# A nanobody against the tyrosine and tryptophan patch of HisH

A tyrosine on a β-strand marks this site on an archaeal HisH, a subunit of imidazole glycerol phosphate synthase. Tryptophans and charged side chains share the surrounding surface. All structures and binding outcomes here are computational estimates, and none has been measured.

Target sequence: MKTILVLDSGVGNLASISASLRRAGATPKTVSSTIDEDGFDGLVIPGVGSYSAAFRKVDEERNRIKKLVEQGTPVLGICLGLQLMFRGSEEGKPGEEGLCFFKGFVRRLPSSRLPHIGWNIVEVVRESRLLEGLEKGFYAYFIHSYAPLEYVDQEASGFTSYSGHKFPAVFEKDNVFGTQFHPEKSWQPGLRILSNFVNLCRR

Starting nanobody: QLQLVESGGGLVQAGGSMRLSCAASRNIITYVMGWHRQAPGKQRELVAKIFEDASFYADSVKGRFTISRDNTKNTVYLQMNSLKVEDTAVYYCAANDMESGAEYWGQGTQVTVSS

This is the structural model for those sequences.
């Protein structure tokens, strides 16, 4: 049984991601800090709460998270958690630097209808450990107004379109993973993704 | 068990239009509904699929075919316009349960496009 830490920014509701990790065969452990934690197999940076609270939490935990990645611990960012893995975001304050696990920058979607809410199709464009067993086009649930519109193609494995603009929705590099959509709200495809992540934590 | 029954197929001249229907035996709200087709001697291929308000189309039919659903009638439609001889195939309705992953297929309806 794999233990997966869920980083709590102190804002938002983590019930859905915790329940989904249990359904994927893991033991979720919600923590406000990773400093005194040991005996875990993976880390989830969830997509709930405010940008400012999530950034502050990630900034406080920055050195520990980077060390976990260097040690090979799988890390998954969901929605806001993915966005914090880039250099920065238009939603953030000038000079606020993210984790920089992926190259690029988060920008507001070029749409008059925001947020992007609801089910949309994701097209798989390259082999991905996170997306193993999913069809080339799968449906996932989105809730966001910002996305990594600056990115490196090799780090993106799945794409979607909204308001006539195509953008990446799935990122993967080494042991760092991210989805712009919410796998915990995406039923069977979401459960497959979380199960794939849990299986990657079998080290 | 979900049962799917296609109807509306038949013979049509190239350039014409046709609408296929797929009646489901129960509520389809949690299903990805789709149309696939199989021409003689070829593998079955996806034509279109829909979940909620999001639709996906094969490149060969984009702009000519429209998939839609009526959850109150448990029915999915495929409106086919500007038909080509290459569209001749048996068309199958398919359902994939988003919650369980269960997959169901209809028996198919023949569409023949004559030149």
């Amino acid at each position: 049984m794999k233990t997966i830490l869920v980083l709590d920014s102190g804002v938002g509701n983590l019930a859905s991601i915790s329940a989904s990790l249990r359904r994927a065969g893991a033991t979720p452990k919600t923590v406000s800090s990773t400093i005194d934690e040991d005996g875990f197999d993976g880390l989830v940076i969830p997509g709930v709460g405010s940008y400012s609270a999530a950034f502050r939490k990630v900034d406080e935990e920055r050195n520990r998270i980077k060390k976990l990645v260097e040690q090979g611990t799988p890390v998954l960012g969901i929605c806001l958690g993915l966005q914090l893995m880039f250099r920065g975001s238009e939603e953030g304050k000038p000079g606020e630097e993210g984790l920089c696990f992926f190259k690029g920058f988060v920008r507001r979607l070029p749409s008059s209808r925001l947020p992007h809410i609801g089910w949309n199709i994701v097209e798989v464009v390259r082999e991905s450990r996170l997306l193993e067993g999913l069809e080339k086009g799968f449906y996932a649930y989105f809730i966001h107004s910002y996305a990594p519109l600056e990115y490196v193609d090799q780090e993106a494995s799945g794409f979607t379109s909204y308001s006539g603009h195509k953008f990446p929705a799935v990122f993967e590099k080494d042991n760092v993973f991210g989805t712009q959509f919410h796998p915990e709200k995406s039923w069977q495809p979401g459960l497959r993704i979380l199960s794939n992540f849990v299986n990657l934590c079998r080290r | 068990q979900l049962q799917l029954v296609e109807s509306g197929g038949g013979l049509v001249q190239a350039g014409g239009s046709m609408r296929l229907s797929c009646a489901a035996s129960r509520n389809i709200i949690t299903y990805v509904m789709g149309w696939h087709r199989q021409a003689p001697g070829k593998q079955r291929e996806l034509v279109a699929k829909i979940f909620e308000d999001a639709s996906f189309y094969a490149d060969s039919v984009k702009g000519r075919f429209t998939i839609s659903r009526d959850n109150t009638k448990n029915t999915v439609y495929l409106q086919m316009n500007s038909l080509k001889v290459e569209d001749t195939a048996v068309y199958y309705c398919a359902a994939n349960d988003m919650e369980s992953g269960a997959e169901y297929w209809g028996q198919g309806t023949q569409v023949t496009v004559s030149s």

Numbering is sequential along each chain, with no antibody scheme applied. The target's tyrosine is Y139, and the nanobody meets the site with its binding loops, CDR1, CDR2 and CDR3.

## CDR3 at the tryptophans

What does M98L do in the binder's CDR3?

Prediction: It scores above the starting design and is kept. Like methionine, leucine rests against target W119, W187 and P189, with a backbone-to-backbone hydrogen bond to Q188. Elsewhere, binder F56 gains contact with target G137, while binder T30 leaves W187 and binder K49 loses its backbone hydrogen bond to Y139. The less flexible leucine may fit this hydrophobic patch at a lower cost in ordering.

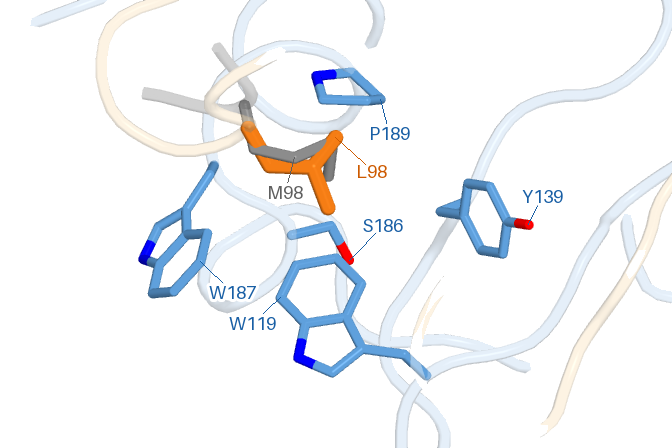
M98L with target W119, W187 and P189, showing the old side chain in gray, the new one in orange and target residues in blue. The close-ups each come from a single predicted structure, whose polar contacts are dashed; the discussion ignores those that don't recur across predictions.

## CDR2 along the strands

How does F56W, a larger ring in CDR2, fare?

Prediction: The design scores below the best design so far, so phenylalanine stays. Tryptophan still touches target I121 and E123 and adds a hydrogen bond to E123, but gives up K136 and G137. Binder E99 also loses its backbone hydrogen bond to target Q188. The larger ring may sit less comfortably here.

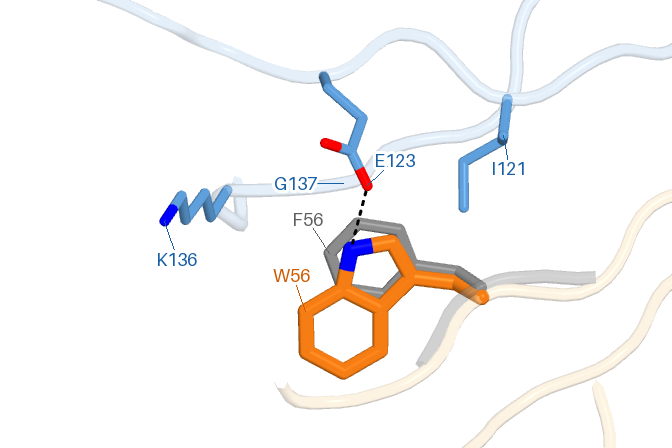
F56W beside target I121, E123, K136 and G137.

What follows from E52P in CDR2?

Prediction: The substitution is expected to be strongly deleterious and is set aside. The glutamate lies against target W119, whereas the proline design cannot be placed reliably on the target. Proline restricts the backbone and might distort this version of the loop.

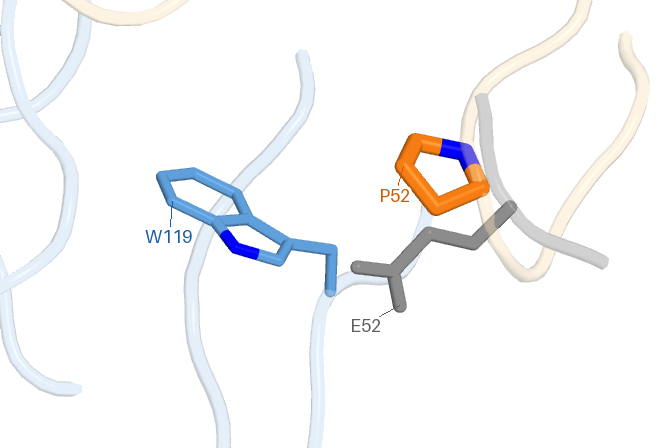
E52P laid onto the earlier design's pose, with target W119.

## The loops at Q188 and Y139

What is the effect of E99R+G101N in CDR3?

Prediction: The pair scores above the best design so far, and both are carried forward. Arginine preserves glutamate's contact with target W187 and its backbone hydrogen bond to Q188. Asparagine settles against Q188, which glycine only grazes. The added packing or the reversed charge could help, but their effects cannot be separated.

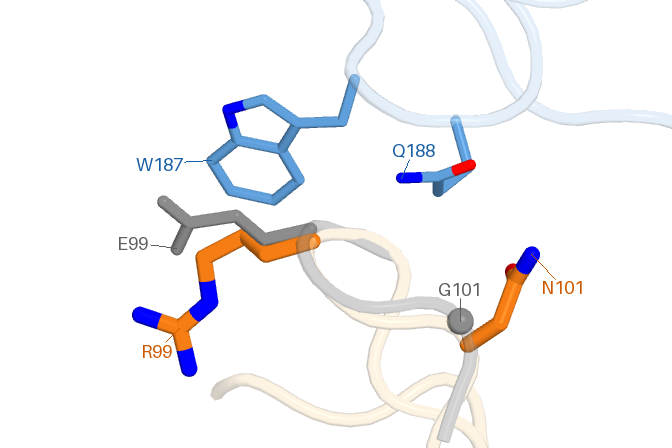
E99R+G101N with target W187 and Q188.

How does S55P in CDR2 compare?

Prediction: It is modelled as beneficial and is retained. Serine and proline both merely brush target I121 and Y139, and binder A54 loses contact with target N120, so the contacts do not explain the gain. Proline may steady a useful loop shape.

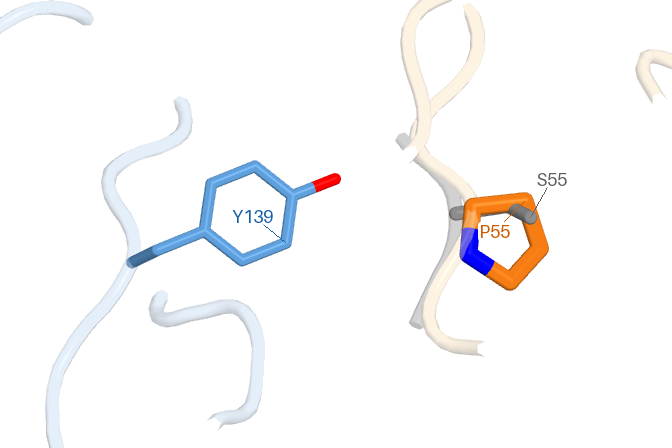
S55P near target Y139.

What happens with L98W in CDR3?

Prediction: This design scores far below the best design so far, and leucine remains. Tryptophan spreads across target W119, Y139, W187, Q188 and P189, and binder D59 gains a salt bridge to target K136. However, binder positions 98 and 99 lose their backbone hydrogen bonds to Q188, and binder N101 no longer rests on it. The bulky ring probably pushes CDR3 out of its close fit.

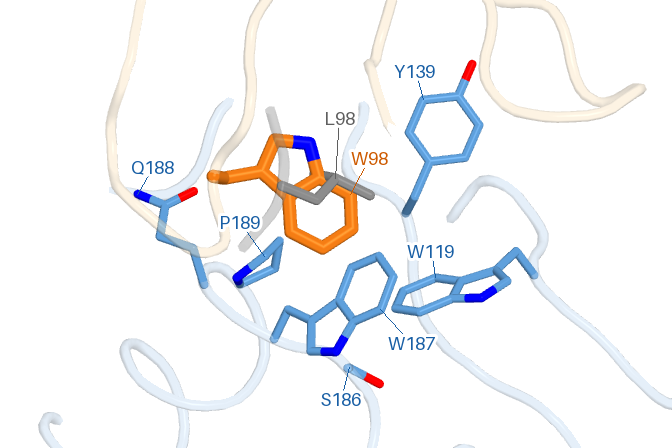
L98W among target W119, Y139, W187, Q188 and P189.

## The surface from E135 to W119

Does F56Y, which adds a hydroxyl to the CDR2 ring, matter?

Prediction: It comes out about neutral, and F56 stays. Tyrosine holds on to target I121, E123 and G137 but not K136. This suggests that a ring of this size suits the spot and that touching K136 is dispensable.

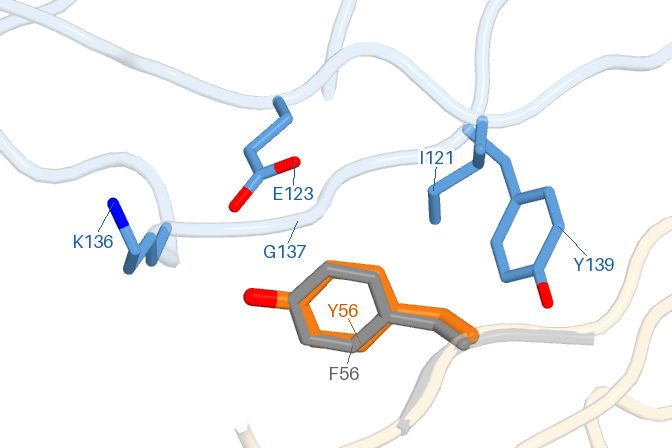
F56Y beside target I121, E123, K136 and G137.

What about K49N+N101S, spanning CDR2 and CDR3?

Prediction: Together they score far below the best design so far, and neither is kept. No dependable bound arrangement emerges. Beforehand, binder K49 forms a salt bridge with target E135, hydrogen-bonds to the G137 backbone and leans on Y139, while binder N101 meets target Q188. The shorter, uncharged asparagine cannot make that salt bridge, although either substitution could contribute to the drop.

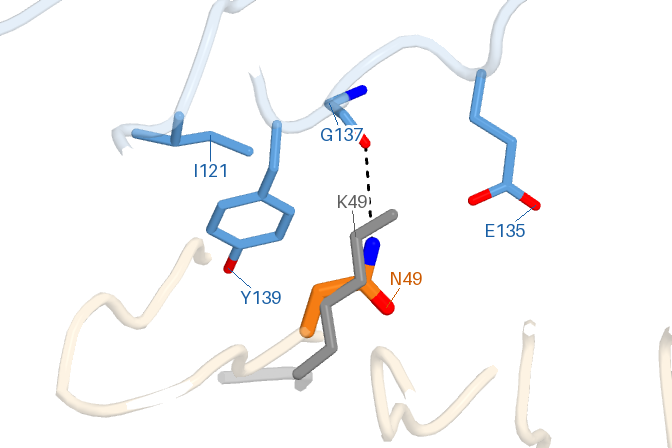
K49N with target E135, G137 and Y139.

How does E52P fare in a binder that now carries S55P and E99R+G101N?

Prediction: Here it scores above the best design so far and is adopted. Proline lies against target W119 just as glutamate does, so the contacts leave the reversal unexplained. Nearby binder P55 may shape CDR2 to accept another proline, though the CDR3 substitutions could also play a part.

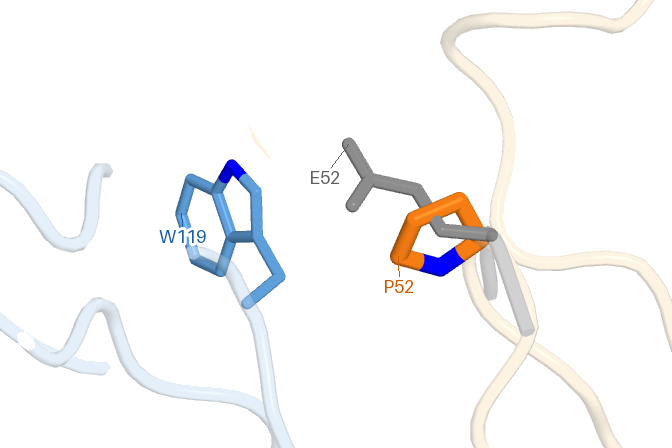
E52P next to target W119.

What comes of F56T+R99K, in CDR2 and CDR3?

Prediction: The combination is computed to be strongly deleterious and is dropped. Threonine touches target I121 and hydrogen-bonds to E123, but lacks the ring's packing against E123, K136 and G137. Lysine keeps arginine's contacts with target W187 and Q188, and binder T30 regains W187. Losing the ring is the likelier cause, though neither substitution is tested alone.

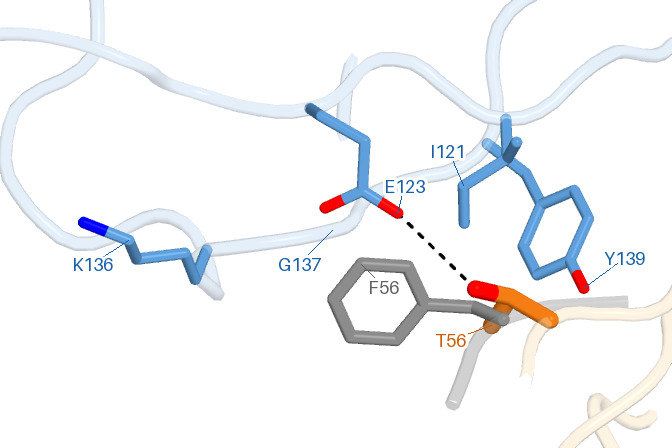
F56T with target I121, E123, K136 and G137.

## CDR2 around Y139

Where does I50V, a smaller side chain in CDR2, rank?

Prediction: It scores about level with the best design so far, which keeps I50. Either residue only skims target Y139, so removing a methyl group probably changes little at the interface.

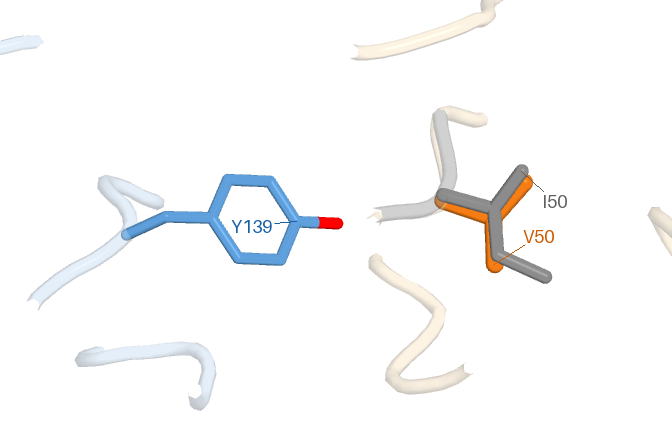
I50V near target Y139.

What does K49Y do in CDR2?

Prediction: It scores far below the best design so far and is discarded. Lysine pairs with target E135, hydrogen-bonds to G137 and Y139, and lies along Y139, whereas the tyrosine design has no trustworthy placement. A rigid, neutral ring presumably cannot replace a flexible chain with a positive tip.

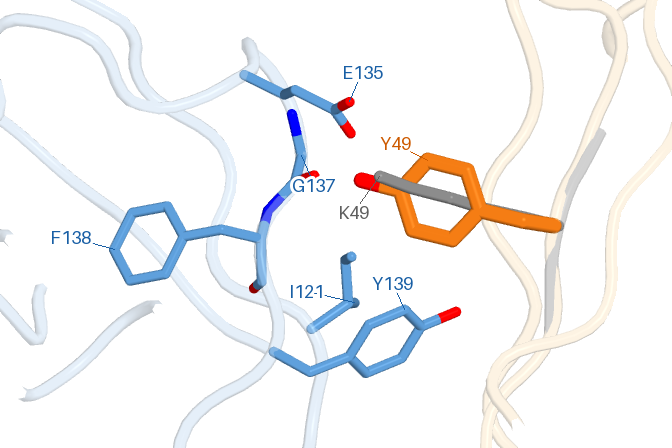
K49Y laid onto the earlier design's pose, with target E135, G137 and Y139.

How does the binder respond to F56D in CDR2?

Prediction: The substitution is expected to be strongly deleterious, so F56 is retained. The ring covers target I121, E123, K136 and G137, but with aspartate the binder's position is uncertain. Aspartate offers little hydrophobic surface and may be repelled by E123.

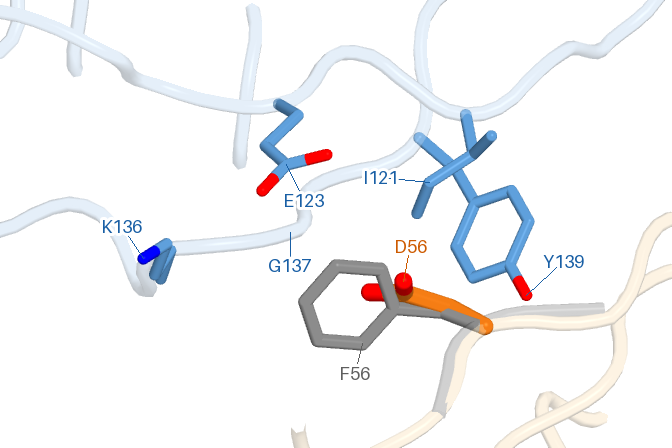
F56D laid onto the earlier design's pose, with target I121, E123, K136 and G137.

What is the result of F51I in CDR2?

Prediction: The design scores far below the best design so far and is not kept. Binder F51 nestles against target W119 and Y139 and makes a backbone hydrogen bond to Y139. Isoleucine yields no reliable complex, suggesting that these aromatic neighbors prefer a flat ring to a branched hydrophobic group.

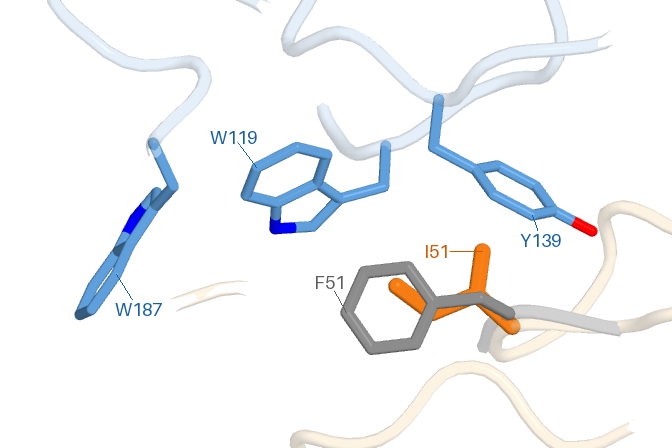
F51I with target W119, Y139 and W187.

And F51P at the same position?

Prediction: This too is modelled as strongly deleterious, leaving F51 in place. The bound arrangement is again unclear. Proline removes the aromatic ring that meets target W119 and Y139, and its constrained backbone, which lacks an amide hydrogen, might disturb the hydrogen bond to Y139.

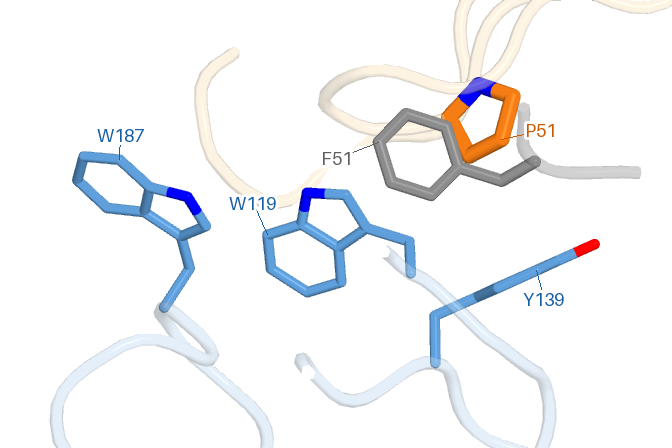
F51P with target W119, Y139 and W187.

What does P55L change in CDR2?

Prediction: It scores far below the best design so far, and proline stays. P55 makes only glancing contact with target I121 and Y139, yet the leucine design cannot be positioned with confidence. Since serine also scores below proline, loop shape is a plausible explanation.

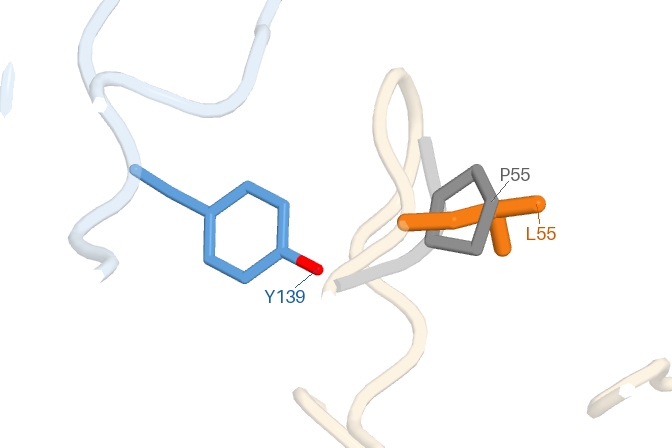
P55L laid onto the earlier design's pose, with target Y139.

## The whole interface

The best design overall carries E52P+S55P+M98L+E99R+G101N. It scores far above the start, and its interface is predicted with confidence.

Final sequence: QLQLVESGGGLVQAGGSMRLSCAASRNIITYVMGWHRQAPGKQRELVAKIFPDAPFYADSVKGRFTISRDNTKNTVYLQMNSLKVEDTAVYYCAANDLRSNAEYWGQGTQVTVSS

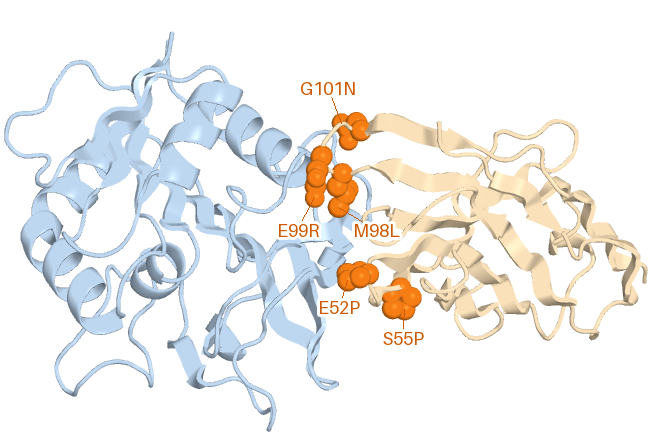
The final complex, with the target in pale blue, the binder in pale orange and side chains that differ from the start as orange spheres.

What does this target want from a binder?

In CDR2, the predictions favor lysine at 49 to reach target E135 and G137, and phenylalanine at 51 against target W119 and Y139. Position 56 does best with phenylalanine or tyrosine over target I121 and E123. Proline is favored at 55, and at 52 only in the design already carrying P55, R99 and N101. Position 50 accepts isoleucine or valine.

In CDR3, they favor leucine at 98 against target W119, W187 and P189, with the loop's backbone hydrogen-bonded to Q188. Binder R99 and N101 are favored as a pair beside target W187 and Q188.

The predictions argue against tryptophan at binder position 56 or 98, aspartate at 56 and leucine at 55, and against giving up the lysine at 49 or the aromatic ring at 51.